Q: The target is methylated-DNA--protein-cysteine methyltransferase from Desulfurococcaceae: MLVLEPNKGFLRKADKKELYEAIYILTMLIPIGKVTTYKSIAKVLGVHPRLVGIALKKNKKPIIIPCHRVISSDGSIRGYSVGGKNVKKKLLEIEGVRIIGEKVDPKYIIDISEQLIS

The starting minibinder is: SKEEKREGLQEAIEAFREYAVSIGASSLAVRYFNEVAKDLENGDPDAALKRAKEFKRITDDRDFAKKLVLLALLGKRLQ

This is the structural model for those sequences.
Amino acid sequence: MLVLEPNKGFLRKADKKELYEAIYILTMLIPIGKVTTYKSIAKVLGVHPRLVGIALKKNKKPIIIPCHRVISSDGSIRGYSVGGKNVKKKLLEIEGVRIIGEKVDPKYIIDISEQLIS
Amino acid sequence: SKEEKREGLQEAIEAFREYAVSIGASSLAVRYFNEVAKDLENGDPDAALKRAKEFKRITDDRDFAKKLVLLALLGKRLQ
């Protein structure tokens, strides 16, 4: 991900803190009752999906930054830093997200880029 | 682990407190949040959830109320 240097007018690579902040900002755009994927967030930022997973695992603001709303592209629920994937599953179910076995119903999966234009 | 769960819940409570300040939440919303946080810190997530749901019924601040209910539910699941 590239950033514009303030007051200098040139681009540089984002540092780690800036990349994490961008991931958290995008995550905050996921509406209640929907989920997105690590890949969807990664595509918007031009980063690898693994970086998205690492950043979300380090989220220090659970609920306010709703990292429980980010799942794998195949619909599977991975881990959750606050109590594991069973807590993540329960949070999603209470938000109205339908889960069949271990996979989120694709109807509830959004492309996060759609939140940037609405 | 139990310590990781407790640390995560406390992080969520503190993040919520900062969030309430940042948006200039109403005195009613802050009062309900403070009581929910107190109940969670005292190990009574059922009381916290009941209070969060009470706020949801009486407020027009739907986003704050939904987040408060989710915080209480997180506490209940981590118990």

A: All structures and binding effects here, however plausible, are computed rather than measured.

Q: The binder's Arg77, in helix 4, lies against the target's Val87 and Lys90. Can Arg77→Leu out-bind the start?

A: Yes, by a wide predicted margin, and it becomes the reference, the design that further substitutions build on. Leucine keeps both contacts and adds the target's Leu91, while binder Glu18 gains a salt bridge to target Lys61. It likely helps to replace a positive charge beside Lys90 with a nonpolar side chain.

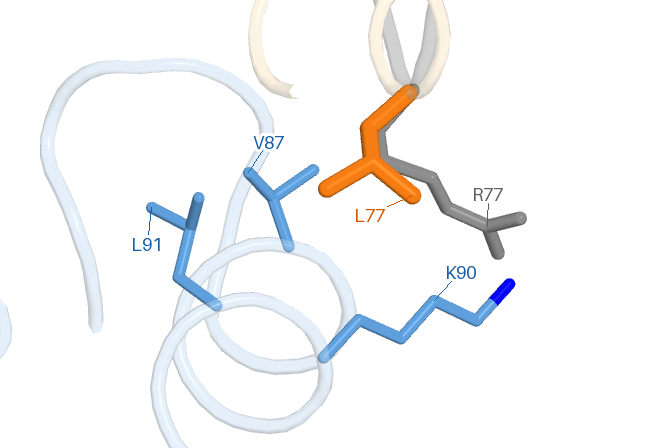
Arg77→Leu, with the old side chain gray, the new one orange and target Val87, Lys90 and Leu91 blue. Each close-up shows one of several predicted models, with close polar atoms joined by dashes; the text counts only contacts that most of the models share.

Q: Ala12, in helix 1, rests on the target's Pro62. How would affinity compare with Ala12→Trp?

A: Far lower, as modelled. Tryptophan touches Pro62 and reaches target Val82, but the salt bridges from binder Glu11 and Glu18 disappear. Its bulk probably displaces helix 1.

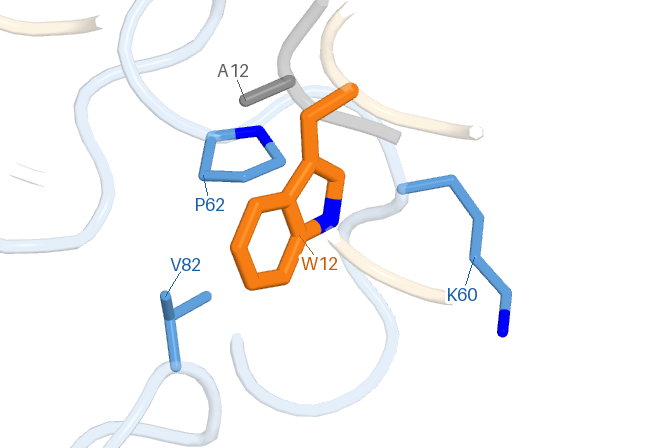
Ala12→Trp with target Lys60, Pro62 and Val82.

Q: And the smaller Ala12→Ser at that proline: good idea or bad?

A: Bad; predicted binding drops sharply. Serine only grazes Pro62, and binder Glu18 loses its bridge. The site seems to need a side chain both small and nonpolar.

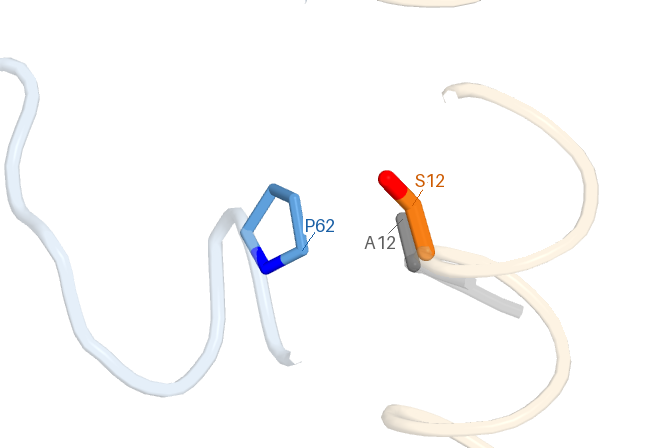
Ala12→Ser beside target Pro62.

Q: In helix 1, Lys5 touches target Gly83, and Glu11 forms a salt bridge with target Lys60. Can Lys5→Glu + Glu11→Asn beat the reference?

A: Yes, it is predicted to, and both are kept. Glu5 still meets Gly83, while Asn11 loses the bridge and only brushes target Lys60 and Pro62. These contacts don't explain the gain, and neither substitution can be credited alone.

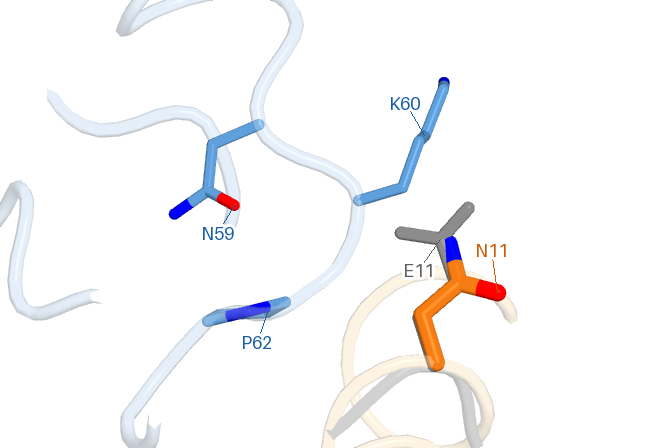
Glu11→Asn with target Asn59, Lys60 and Pro62.

Q: In helix 4, Leu70 contacts target Ile63 and Glu95, and Leu78 contacts target Val82. Imagine Leu70→Val + Leu78→Ala. How does affinity compare?

A: It is predicted to be far lower, and the binder can't be placed reliably on the target. Shortening both leucines probably removes important nonpolar packing, though their shares are unclear.

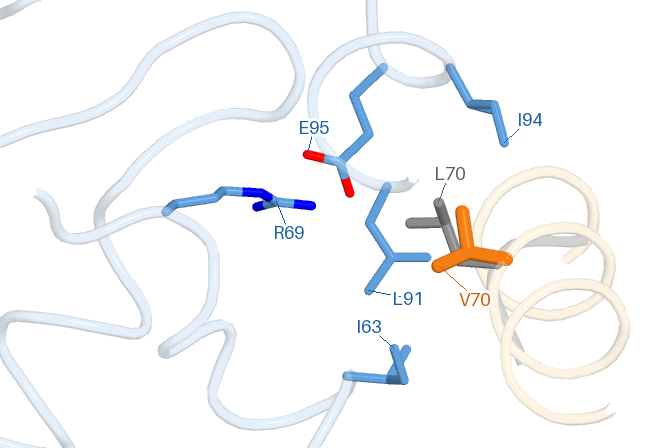
Leu70→Val with target Ile63, Arg69, Leu91, Ile94 and Glu95.

Q: Lys66, in helix 4, leans on target Ile32. Is Lys66→Asp a good or bad idea?

A: Good; computed affinity rises, making this the reference. Aspartate touches the same residue, so contacts offer no explanation. A negative charge may suit this lysine-rich target better.

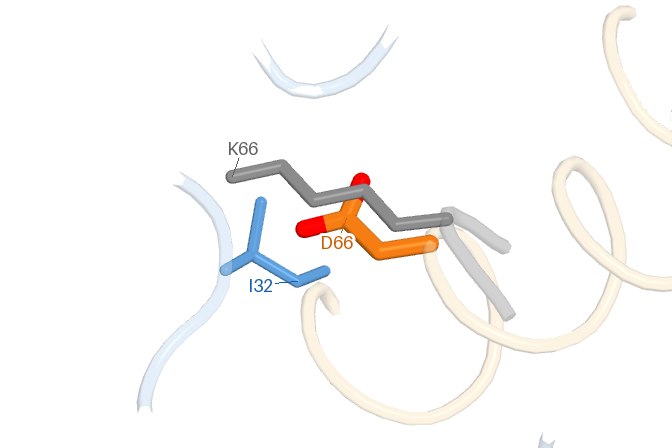
Lys66→Asp beside target Ile32.

Q: Tyr19, in helix 1, covers target Ile64. Can Tyr19→Arg out-bind the reference?

A: No, it falls short in the prediction. Arginine still reaches Ile64, but a flexible, charged chain is probably a poorer partner for isoleucine than a ring.

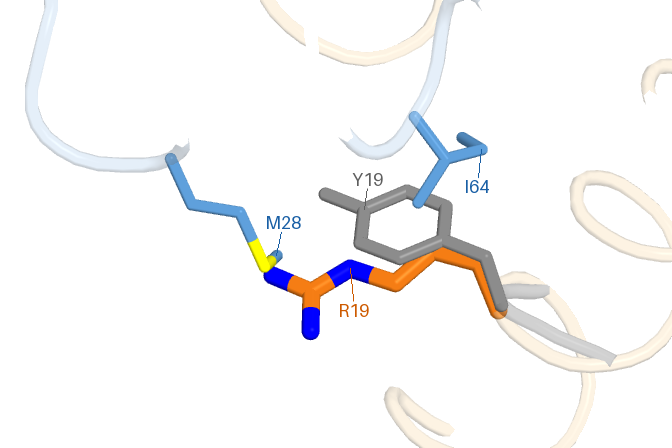
Tyr19→Arg with target Met28 and Ile64.

Q: Next door, Glu18 pairs with target Lys61. How would a version with Glu18→Asp compare?

A: Predicted affinity is roughly unchanged, so Glu18 stays. The shorter aspartate makes no steady target contact, suggesting that this salt bridge contributes little.

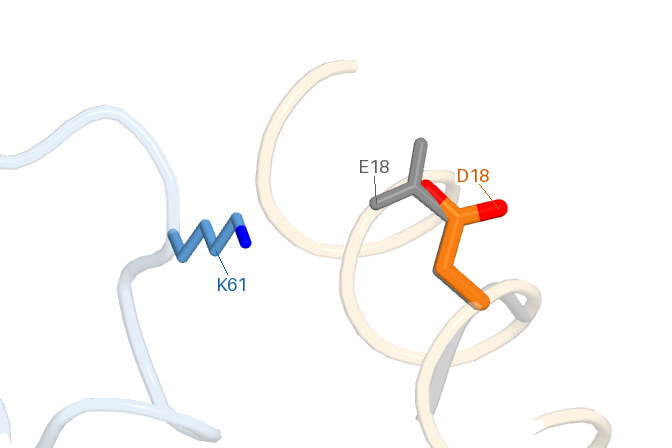
Glu18→Asp near target Lys61.

Q: Leu9, in helix 1, only skims target Val82. Leu9→Ala: good or bad for binding?

A: Bad; modelled binding drops. Alanine's contact is similarly faint, so the interface doesn't explain it. Leucine may support the binder's own fold.

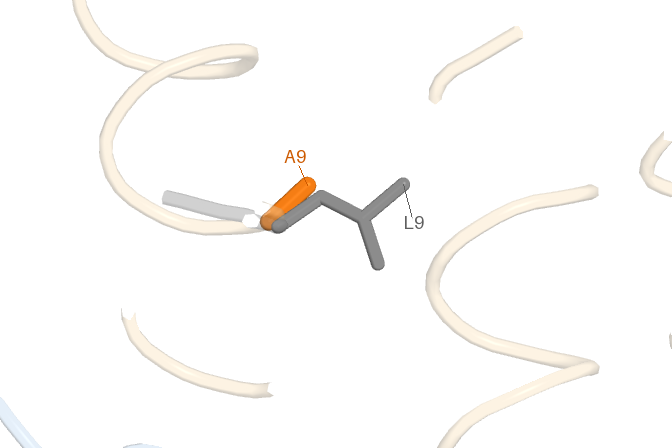
Leu9→Ala, with no target residue close enough to draw.

Q: Leu73, in helix 4, sits against target Ile94. Can Leu73→Ala bind more tightly than the reference?

A: Yes, the prediction says so, and Ala73 is carried forward. It hardly reaches Ile94, but binder Leu74 gains contact with target Leu91. A smaller residue may let the helix settle more snugly.

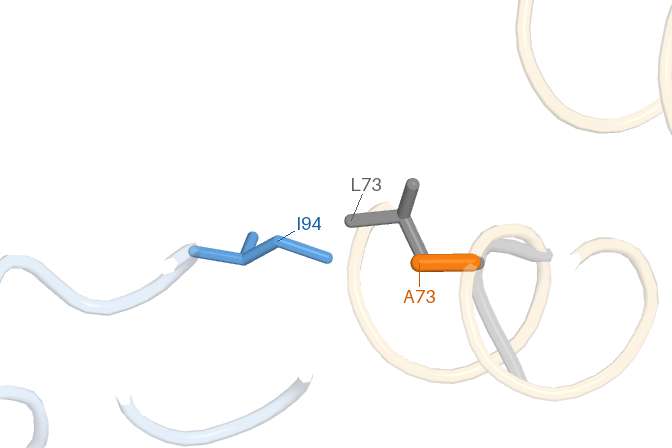
Leu73→Ala beside target Ile94.

Q: Binder Leu77 meets target Val87, Lys90 and Leu91. Suppose the only change is Leu77→Phe. What happens to affinity?

A: It is computed to be comparable, so leucine stays. Phenylalanine keeps those partners and adds target Ile94, but leucine apparently covers the patch well enough.

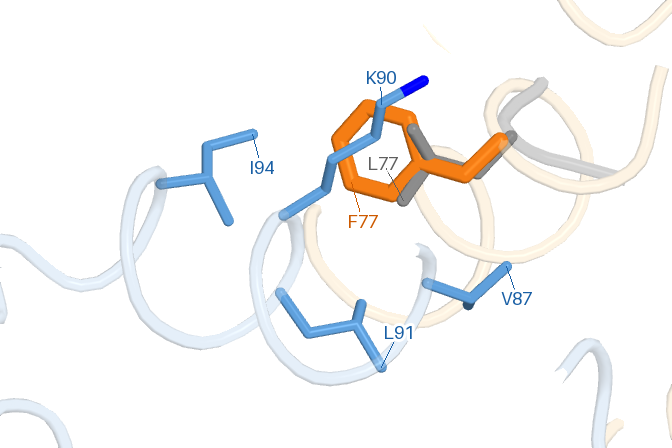
Leu77→Phe with target Val87, Lys90, Leu91 and Ile94.

Q: Back to binder Ala12, on target Pro62. Is Ala12→Lys a good or bad idea?

A: Bad; expected binding falls steeply. Lysine still touches Pro62, but binder Glu5 loses target Gly83, and binder Ala15 loses target Lys61 and Ile64. A long, charged residue probably unseats helix 1.

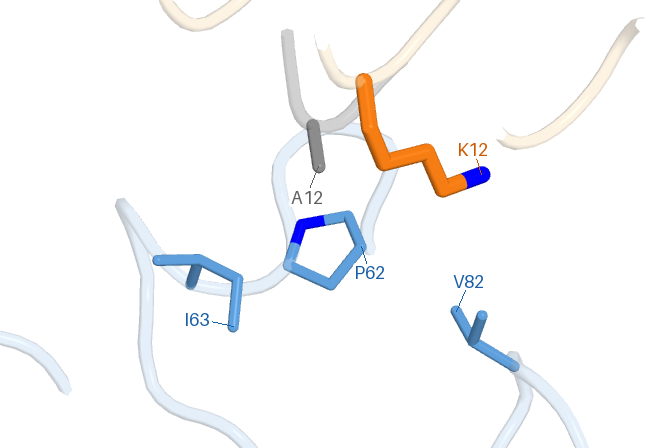
Ala12→Lys with target Pro62, Ile63 and Val82.

Q: Binder Glu5 rests on target Gly83. Can Glu5→Ser outdo the reference?

A: No, it is a predicted tie, and Glu5 stays. Serine just brushes target Val82 and Gly83, so neither a negative charge nor close contact seems essential here.

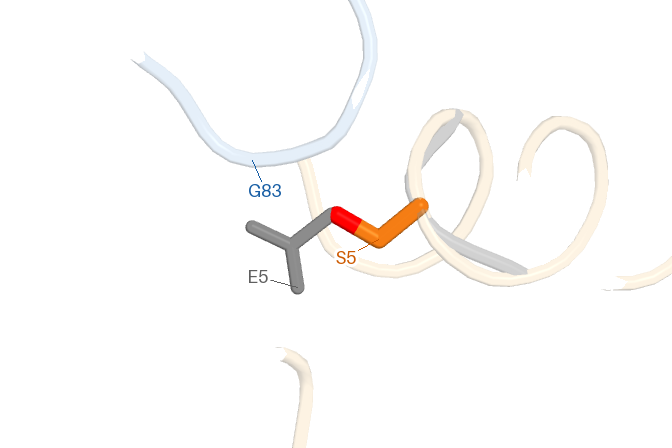
Glu5→Ser near target Gly83.

Q: Picture Tyr19→Phe, where the binder's tyrosine lies on target Ile64. How would affinity compare?

A: About the same, as modelled, so tyrosine remains. Phenylalanine keeps the contact, and binder Lys67 also meets Ile64. Together with the arginine round, this suggests that the ring matters more than its hydroxyl.

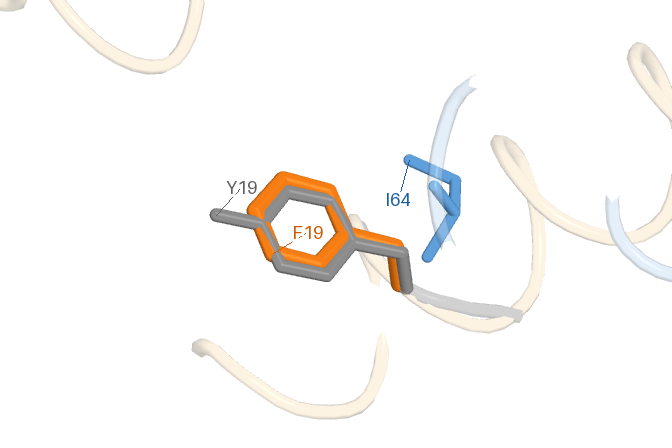
Tyr19→Phe beside target Ile64.

Q: Binder Leu78 touches target Val82. Leu78→Glu: good idea or bad?

A: Bad; predicted binding weakens. Glutamate still reaches Val82, but binder Leu74 loses target Leu91. A carboxylate is likely a poor match for this nonpolar spot.

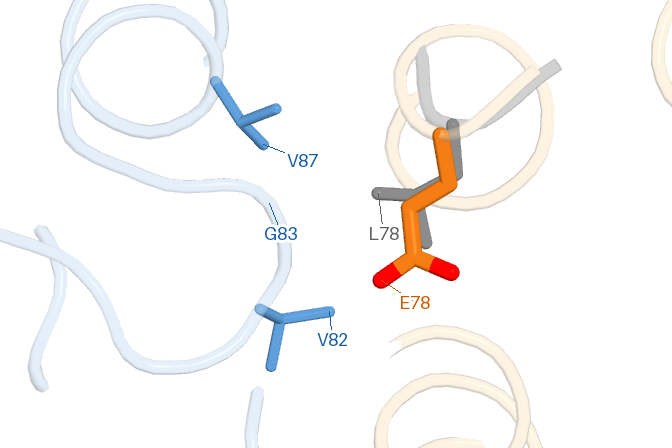
Leu78→Glu with target Val82, Gly83 and Val87.

Q: In helix 4, Leu71 grazes target Ile63, while Leu78 lies on target Val82. Can Leu71→Tyr + Leu78→Arg beat the reference?

A: No, it is predicted to fall far short, with no dependable bound arrangement. Charge at position 78 may again be unwelcome, but the bulkier Tyr71 could also be responsible.

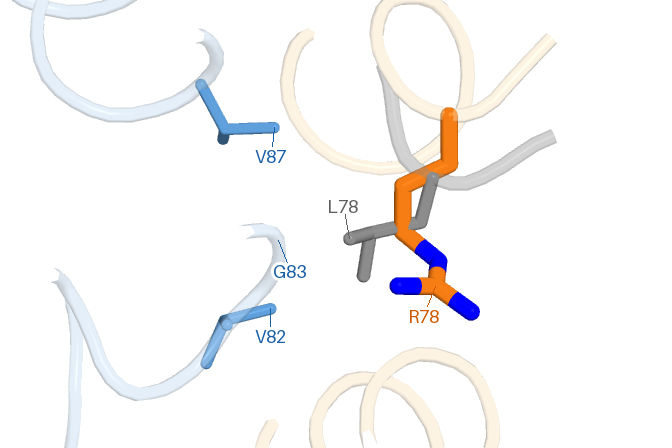
Leu78→Arg with target Val82, Gly83 and Val87.

Q: Binder Leu70 contacts target Ile63 and Glu95; binder Leu74 contacts target Ile63, Val82 and Leu91. How would Leu70→Glu + Leu74→Lys compare?

A: Computed affinity is far lower, and no trustworthy complex emerges. Burying charges against these mostly nonpolar residues is probably costly, though this round doesn't separate the two substitutions.

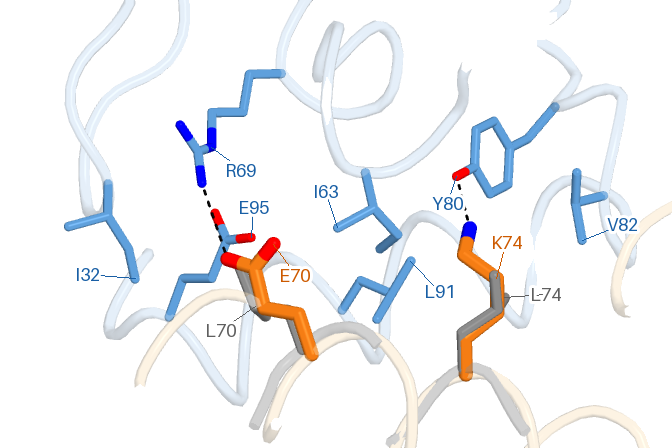
Leu70→Glu + Leu74→Lys with target residues including Ile63, Val82, Leu91 and Glu95.

Q: Binder Asn11 lightly touches target Lys60 and Pro62. Is Asn11→Ser good or bad for binding?

A: Neither, really. Predicted binding holds steady, and Asn11 stays. Serine brushes only Lys60, binder Ala15 loses target Ile64, and binder Glu18 loses its bridge, which again looks dispensable.

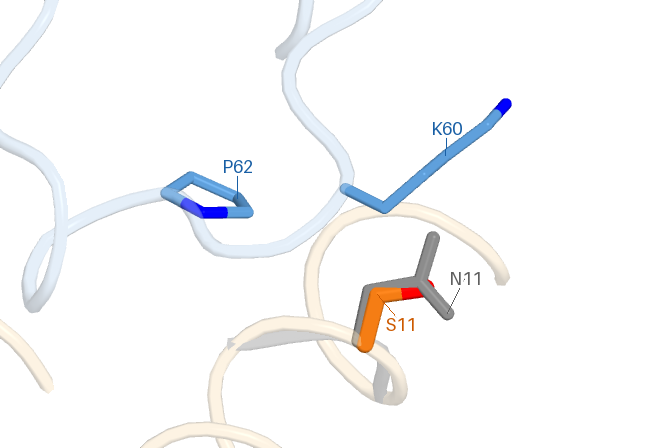
Asn11→Ser with target Lys60 and Pro62.

Q: Phe16, in helix 1, sits on target Ile64, and binder Leu70 on target Ile63 and Glu95. Can Phe16→Met + Leu70→Met out-bind the reference?

A: No, it ties in the prediction, so the reference stands. Both methionines keep those contacts, and Met70 adds target Leu91 and Ile94. Sizeable nonpolar replacements appear to be tolerated.

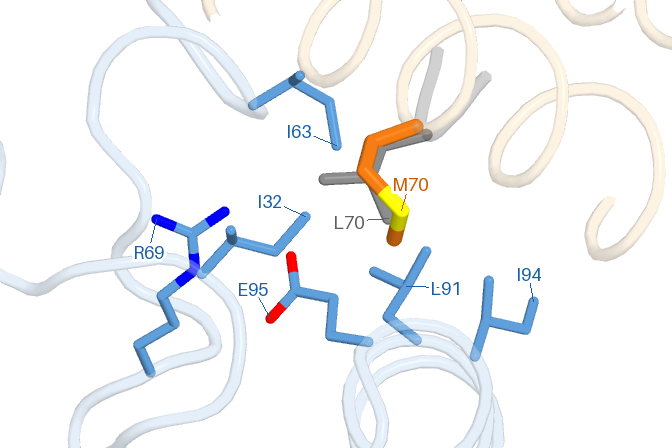
Leu70→Met with target residues including Ile63, Leu91, Ile94 and Glu95.

Q: Which design ranks highest overall?

A: The one with Lys5→Glu + Glu11→Asn + Lys66→Asp + Leu73→Ala + Arg77→Leu. It is predicted to bind far better than the start, with a confidently modelled interface.

Its sequence is: SKEEEREGLQNAIEAFREYAVSIGASSLAVRYFNEVAKDLENGDPDAALKRAKEFKRITDDRDFADKLVLLAALGKLLQ

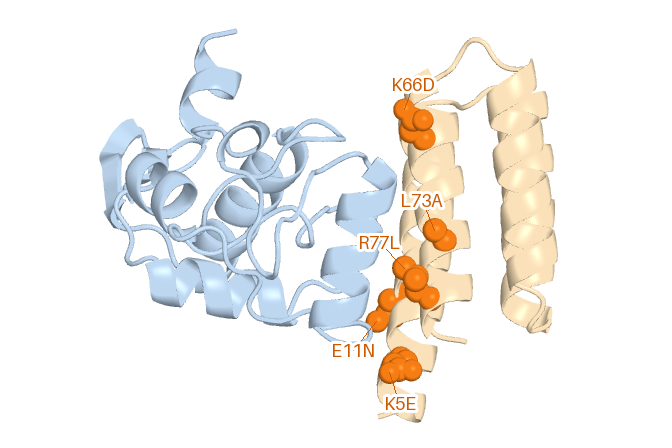
The whole final complex, with the target pale blue, the binder pale orange and side chains that differ from the start as orange spheres.

Q: What does this target want from a binder?

A: The predictions favor a mostly nonpolar face across two helices. In helix 4, binder positions 70, 74, 77 and 78 suit leucine-like side chains, covering the target's Ile63, Val82, Val87 and Leu91, though the evidence for 70 and 74 comes from paired substitutions. Alanine is preferred over leucine at 73, and aspartate over lysine at 66.

In helix 1, they favor alanine at 12 against target Pro62, with a sizeable nonpolar residue at 16 and an aromatic ring at 19 over target Ile64. Binder Leu9 is worth keeping despite its faint contact, while positions 5, 11 and 18 tolerate some polar alternatives, and their salt bridges seem optional. The predictions argue against enlarging Ala12 or making it polar, shortening Leu70 and Leu78 together, and putting charges on the nonpolar face, including a positive one beside the target's Lys90.